# Side-chain replacements in a minibinder against a short-chain alcohol dehydrogenase

Target, a short-chain alcohol dehydrogenase from Mycobacteriaceae: MTARSLSGKRVVVVGASAGIGKAFAIRAGKEGAQLVVAARRTDKLDEVIAAVGSGTPVVTDVRRPEDCARVAAAARKHLGEVDLLVISTGYAPLKKLGDTDTHDWRDVFETNVVGVHETIRAHLPILTPSAIVAAMSSDSVRNPHSALGAYSSSKAALERCLVSWRLENPGYRFCCVEVSGTVPTDFTSAFDPDVLGEAATEWMSRGLVQASRMTPEDVADVLAGIFSSVVDFPEVGLESLVVKSPSGPLRP

Starting binder: MKEEFEEILKKFEEAGVPIEKLNIMTEEDFEKAFKELSKIGKKLGIKEGDVDLIVEVLYLKSKKENS

Predicted starting complex, target first:
């Protein structure tokens, strides 16, 4: 009886510089996957490559279609085809809707919806038959958090887009991965601490805060185990995952 | 409501934790603070997730004050 792994699988991770994306890229690479890793920050990609000892870094802003095309071109060049595409990009301004201006909305949707869409579209010609495309969503879609309204709206839109991708492309497997918060991450690095303190108070009072912590590394371990099993069984669909603390709020 | 966040800070201060003196500048500082405060918080009935958010706020405040 042999444990399954991502060894030899051709994996692209977009959003690989922090959080779950970074942890997953490192885990997959240490399991023996062939990697392309993409993110905005060169230094963070270099850390991933150093931790794995191999892989191709691509500096990418998913809001730029030419950058999405460049990731796919690197994947074609270095991998040939792609067995697993993991997209963990995400951006949130921490603002109540009354303070969320047009630029905030555009940035959130360009990153979390359009950028993910363009990444999928760019990779479509090089996906192996029954390849898995996994995109990270958020528990905040179903458990609303004050000051994350634009963010959670964009993740709801992403979830709906993945359903359409699946419907129109039955030869591939599109998976929505809903995750509750993990730490540490770069997701919160731009938040105003006073606004976060106020929001945290509201989140605590509404029972939205999980009692115990998940780390990006533990989540990445679980995801690698799931995907390594599923990639070998093309007839088995994986449409949705909910990965959250057992001590967190119940899914409504 | 600020009261819930402030109540937790008061519990830590009453237990002798120098919340206002914490300087959390790196991810390593974050993890160290989280672990230490989680141990104390467990004795005080404070959830690990609440500690996590408190440390995150302190981390952001420390970086803002030193930028």
């Amino acid at each position: 009886m042999t444990a399954r792994s991502l060894s030899g699988k051709r994996v692209v991770v977009v959003g690989a510089s922090a959080g779950i994306g970074k942890a997953f890229a490192i885990r997959a690479g240490k399991e023996g996957a062939q990697l392309v890793v993409a993110a905005r920050r060169t230094d963070k990609l270099d850390e991933v490559i150093a931790a794995v000892g191999s892989g191709t870094p691509v500096v990418t802003d998913v809001r730029r279609p030419e950058d999405c095309a460049r990731v796919a071109a690197a994947a074609r060049k270095h991998l040939g085809e792609v067995d697993l595409l993991v997209i963990s990009t995400g951006y949130a301004p921490l603002k109540k809707l009354g303070d969320t201006d047009t630029h905030d909305w555009r940035d959130v949707f360009e990153t979390n919806v359009v950028g993910v869409h363009e990444t999928i579209r760019a990779h479509l010609p090089i996906l192996t038959p029954s390849a898995i495309v996994a995109a990270m969503s958020s528990d905040s879609v179903r458990n609303p958090h004050s000051a994350l309204g634009a963010y959670s709206s964009s993740k709801a839109a992403l979830e709906r887009c993945l359903v359409s991708w699946r419907l129109e492309n039955p030869g591939y497997r599109f998976c929505c991965v809903e995750v509750s918060g993990t730490v540490p991450t770069d997701f919160t690095s731009a938040f105003d601490p006073d606004v976060l303190g106020e929001a945290a108070t509201e989140w605590m009072s509404r029972g939205l805060v999980q009692a115990s912590r998940m780390t990006p590394e533990d989540v990445a371990d679980v995801l690698a185990g799931i995907f390594s099993s599923v990639v070998d069984f093309p007839e088995v669909g994986l449409e949705s995952l909910v990965v959250k603390s057992p001590s967190g709020p119940l899914r409504p | 409501m600020k009261e819930e966040f402030e109540e937790i800070l008061k519990k830590f201060e009453e237990a002798g934790v120098p919340i206002e003196k914490l300087n959390i500048m790196t991810e390593e500082d974050f993890e160290k603070a989280f672990k230490e405060l989680s141990k104390i918080g467990k004795k005080l009935g404070i959830k690990e997730g609440d500690v996590d958010l408190i440390v995150e706020v302190l981390y952001l405040k420390s970086k803002k004050e030193n930028s």

All structures and outcomes described here are model predictions, not experimental results.

## Helix 1 and the entrance to helix 3

Once E4->H and E48->N are in the starting binder, predicted affinity is lower. In helix 1, E4 rests against target M204 and S205 and hydrogen-bonds to the S205 backbone, whereas H4 only grazes them. In helix 3, E48 hydrogen-bonds to the backbone of target A211 and R213. N48 loses these bonds, and neighbouring G49 loses its own to A211. Either loosened site could explain the decline.

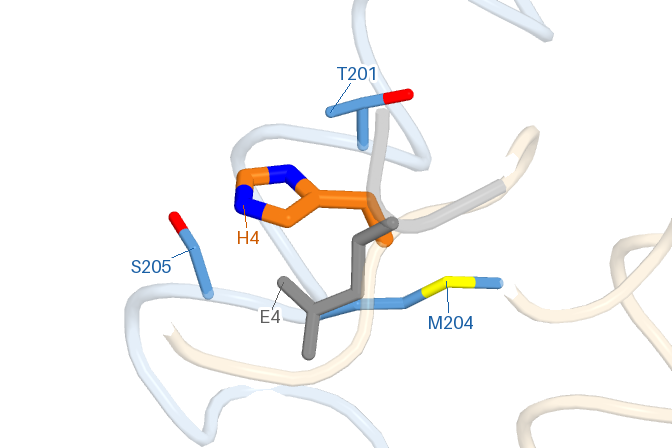
E4->H beside T201, M204 and S205, with the old side chain gray, the new one orange and target residues blue. Each close-up shows one of several predicted models, with close polar atoms joined by dashes; only those that persist from model to model count as bonds in the text.

The G49->V and D50->V pair compromises predicted affinity, and the complex cannot be modelled reliably. In the baseline, G49 makes a backbone hydrogen bond with target A211, and D50 lies against target M204. Branched valines may fit poorly at this close approach of helix 3, although their separate effects are unknown.

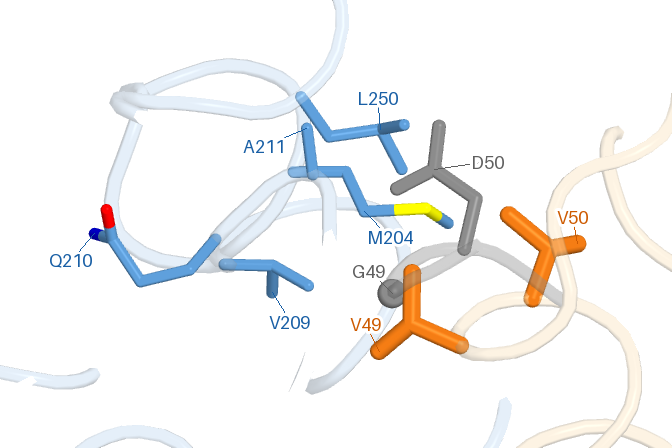
G49->V and D50->V near target M204, V209, Q210 and A211.

The K2->T and K47->T replacements are roughly neutral with respect to predicted affinity. Both are in binder loops, where threonine does what lysine did: position 2 brushes target T201, and position 47 meets target A211. Neither contact appears to need a long, positive side chain. The baseline is unchanged.

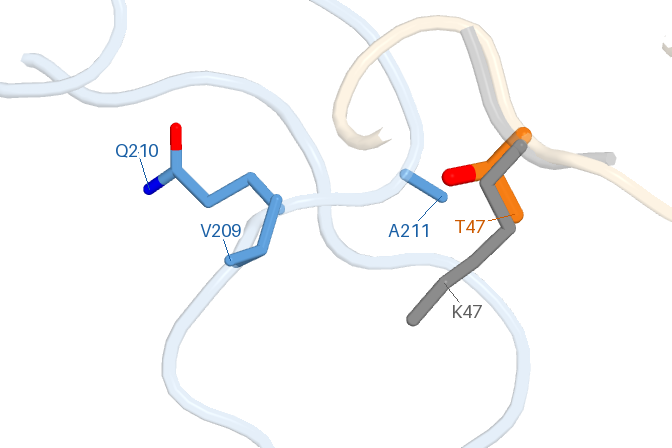
K47->T beside target V209, Q210 and A211.

## Helix 3 and adjoining positions

I54->L with E56->Y is predicted to render the binder far less potent than the baseline at binding the target. Both lie in helix 3, where I54 skims target M204, while E56 hydrogen-bonds to target T188 and leans on L196. No dependable arrangement emerges for the candidate. The tyrosine ring may be too bulky, but the altered branching at position 54 could also matter.

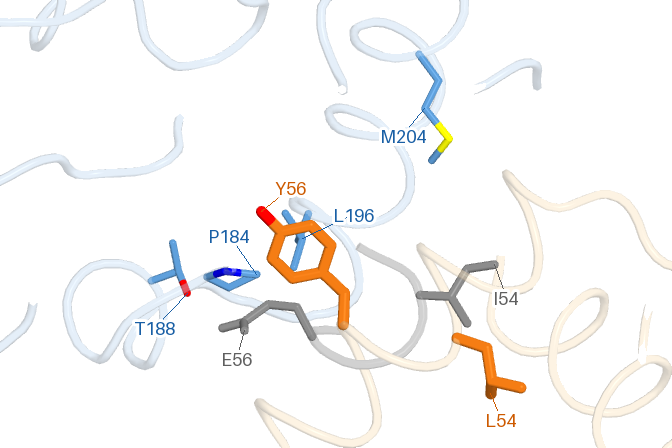
E56->Y and I54->L with target P184, T188, L196 and M204.

The candidate carrying E4->M and I54->R shows a large predicted affinity loss. Its placement is too uncertain to reveal what becomes of the E4 contacts with target M204 and S205. Arginine puts a charge where isoleucine offered a nonpolar surface near M204, a plausible cost that cannot be separated from the effect of methionine.

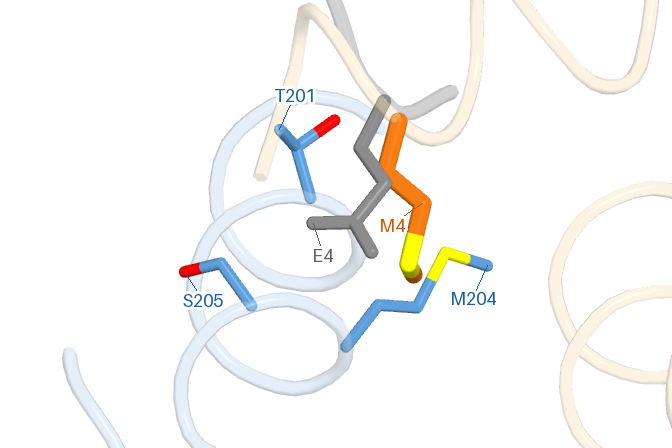
E4->M near target T201, M204 and S205, with the candidate superimposed on the baseline pose.

With E56->L and K61->L in helix 3, computed affinity is much lower. The original glutamate engages target T188 and L196, and the lysine lies across target P193. Leucine removes the charge at both positions, but without a trustworthy model of the complex, neither replacement can be singled out.

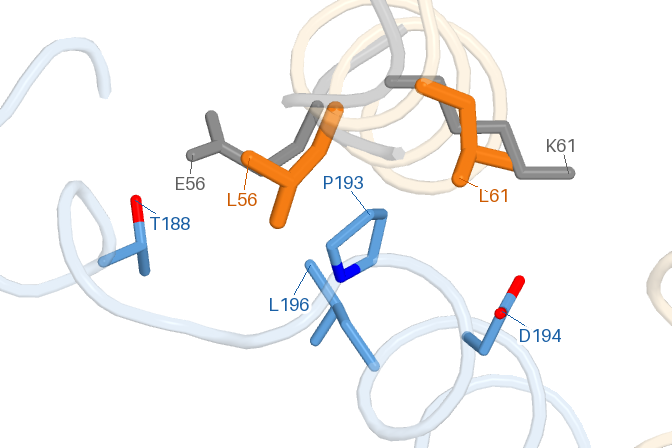
E56->L and K61->L near target T188, P193, D194 and L196, overlaid on the baseline pose.

Together, E48->M and G49->F severely compromise predicted affinity and leave the binding mode unresolved. Both original residues pair their backbones with target A211, and E48 also contacts target S212 and R213. Methionine lacks glutamate's hydrogen-bonding carboxylate, while a phenyl ring in place of glycine may keep the backbones apart.

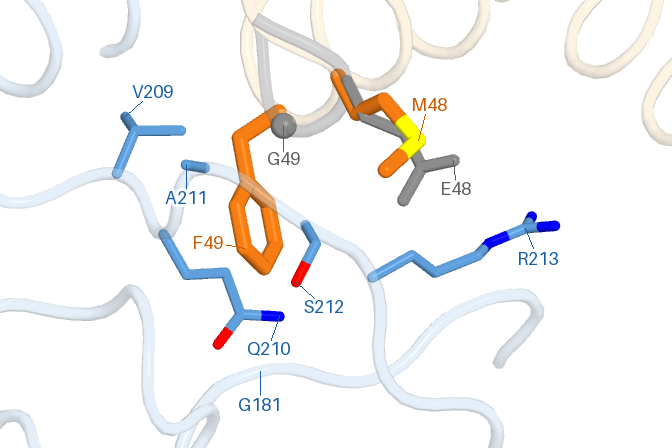
G49->F and E48->M near target A211, S212 and R213, placed on the baseline pose.

The K47->T and E56->L replacements enhance predicted affinity, and this candidate becomes the baseline. T47 keeps the contact with target A211 and also reaches target L250. L56 gives up the hydrogen bond to target T188 but still covers T188 and L196, whose nonpolar groups plausibly suit leucine. Binder E4 also gains a salt bridge to target R251. Neither replacement is tested alone, but the result suggests that K61->L was the liability when paired with E56->L earlier.

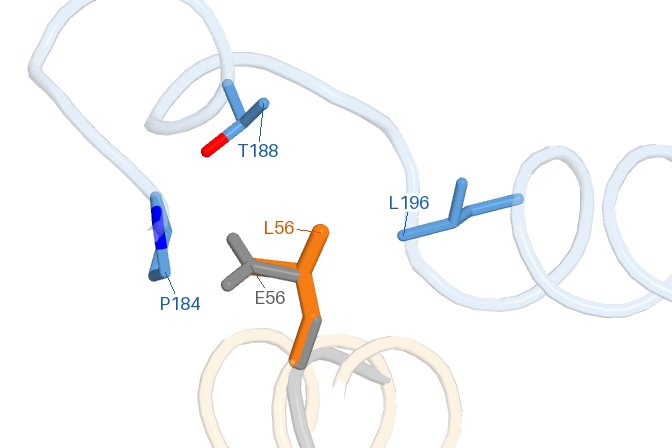
E56->L beside target P184, T188 and L196.

## The binder's N-terminal segment

M1->L with F5->Y may make the binder less potent at binding the target than the baseline, according to the prediction. The terminal residue moves from glancing contact with target T201 and S205 onto E202. In helix 1, F5 sits against target A200 and T201, whereas Y5 meets T201 and M204. The added hydroxyl may displace the ring from the small, nonpolar A200, though the terminal change could contribute.

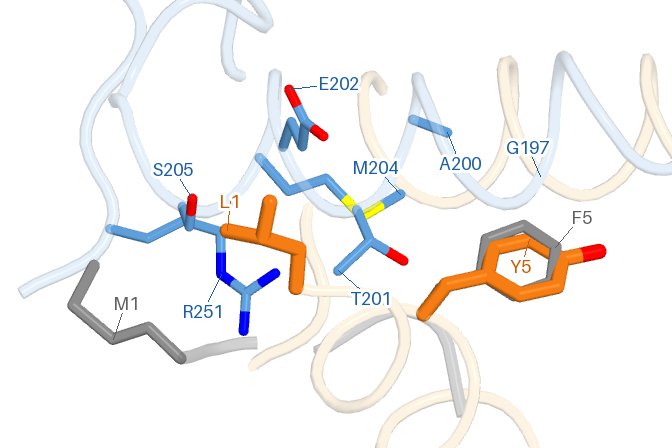
F5->Y and M1->L with target A200, T201, E202 and M204.

The candidate with E3->S and E4->I gives a predicted affinity gain, and both replacements are carried forward. S3, just before helix 1, settles against target T201, which E3 scarcely reached and which binder F5 now leaves. I4 stays against target M204 and S205 but forfeits the salt bridge to R251. A compact hydrophobic side chain may suit the methionine well enough to compensate, although serine may share the credit.

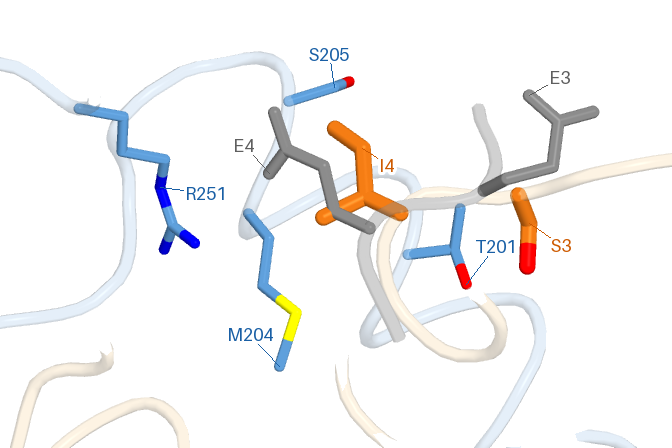
E4->I and E3->S near target T201, M204, S205 and R251.

## Helix 3 and its surroundings

Once D52->F and V57->L are in helix 3, predicted affinity falls. F52 touches target V183 and R213 but cannot form the salt bridge that aspartate makes with the arginine. L57 extends valine's contact with target L196 to P193 and G197, while binder S3 leaves target T201. The broader nonpolar contact may not repay the lost charge pair, or may itself crowd the site.

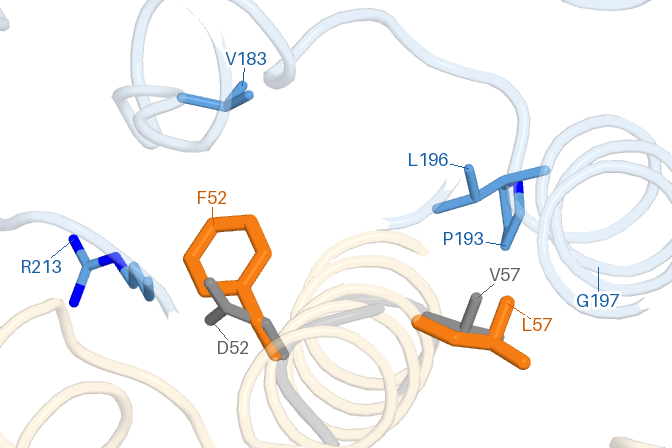
V57->L and D52->F with target V183, P193, L196, G197 and R213.

The F34->Y and L60->M pair weakens modelled binding. In helix 2, either ring lies against target R213. In helix 3, M60 retains target S189 and P193 but loses leucine's contact with F191, perhaps because an unbranched chain fills this site less well. Other contacts shift too: binder I54 gains target M204 as binder I8 loses it, and binder E27 loses a hydrogen bond to target T185. The cause is therefore uncertain.

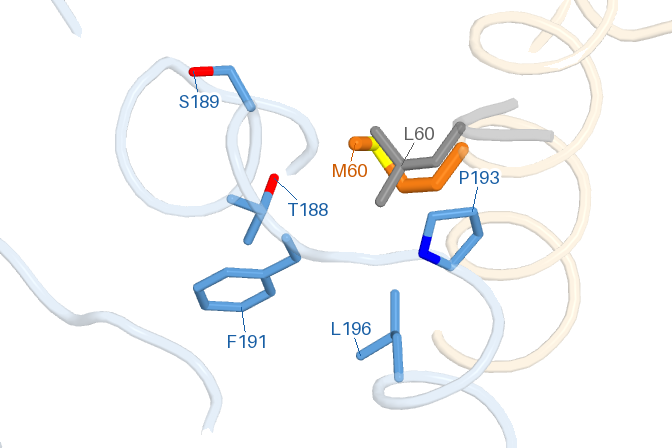
L60->M beside target S189, F191, P193 and L196.

The K2->L and L58->F replacements raise predicted affinity and enter the baseline. Neither the N-terminal loop position nor the helix 3 position contacts the target consistently, before or after. Elsewhere, binder I54 closes on target M204, while binder S3 and D52 release target T201 and V183, respectively. An effect on the binder's own fold is possible, but the contacts do not explain the gain.

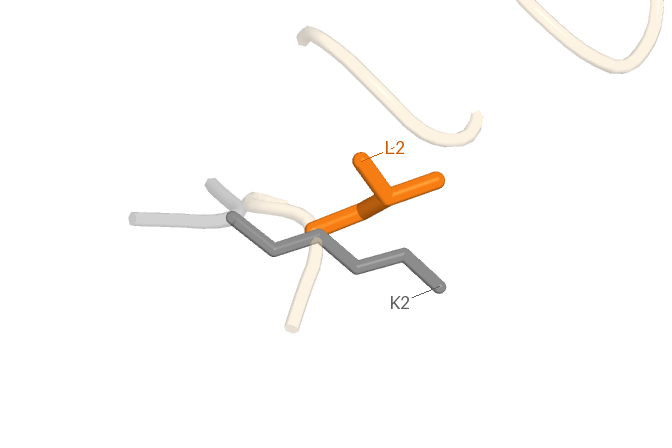
K2->L, with no target residue near enough to be drawn.

D52->E with K61->E is expected to leave the binder far less potent at binding the target, and no reliable complex is obtained. In the baseline, these helix 3 residues form salt bridges, D52 with target R213 and K61 with target D194. E52 keeps its charge but lengthens the side chain, whereas E61 brings a negative charge toward an aspartate. Repulsion is a likely explanation, though the replacements are not separated.

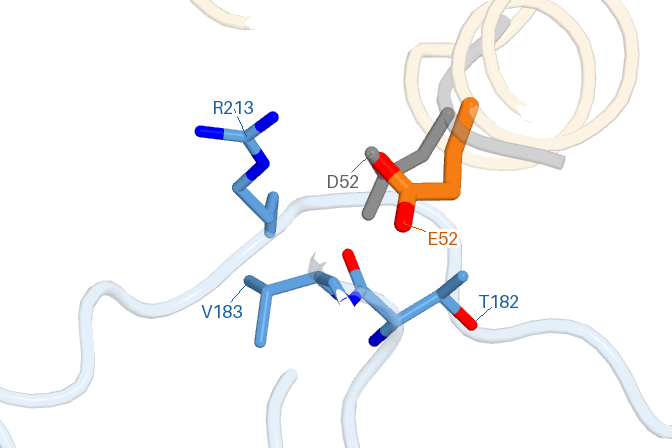
D52->E near target T182, V183 and R213, superimposed on the baseline pose.

The candidate with E31->K and D50->R shows a predicted affinity loss. E31 in helix 2 forms a salt bridge with target R213, while K31 makes no lasting target contact. R50 in helix 3 still meets target M204 and R251 but loses aspartate's salt bridge to the latter, and binder I4 slips off R251. Both reversals replace attraction to an arginine with like charge, which probably explains the decline.

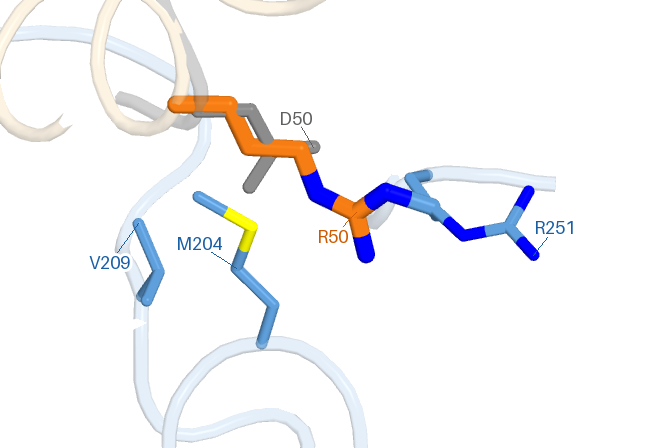
D50->R beside target M204, V209 and R251.

## The complete interface

The best design carries K2->L, E3->S, E4->I, K47->T, E56->L and L58->F. It is predicted to bind far better than the starting binder, and its interface is modelled with confidence.

Final binder: MLSIFEEILKKFEEAGVPIEKLNIMTEEDFEKAFKELSKIGKKLGITEGDVDLIVLVFYLKSKKENS

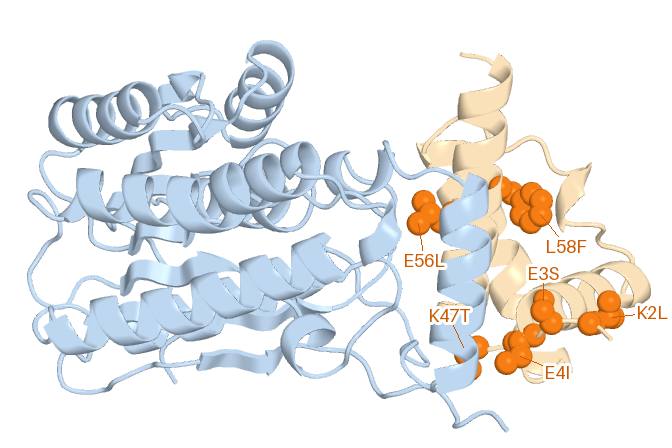
The final complex, with the target pale blue, the binder pale orange and side chains that differ from the start shown as orange spheres.

The predictions favor a hydrophobic binder face along the target surface from T188 to V209. Binder I4, I8, L53 and I54 gather around target M204, and F5 meets A200. Binder L56 and V57 cover target L196, while L60 reaches F191 and P193. Shape appears to matter alongside hydrophobicity, since candidates with tyrosine at 5 or 56, methionine at 4 or 60, or leucine at 54 or 57 fare worse, always with a second replacement present.

Around this face, the predictions favor complementary charges: binder E31 and D52 for target R213, D50 for target R251, and K61 and K64 for target D194 and D192. They also favor keeping binder E48 and G49, whose backbones pair with target A211. The changes to avoid are added bulk at position 49, loss of glutamate at 48, and removal or reversal of the charges at 31, 50, 52 and 61.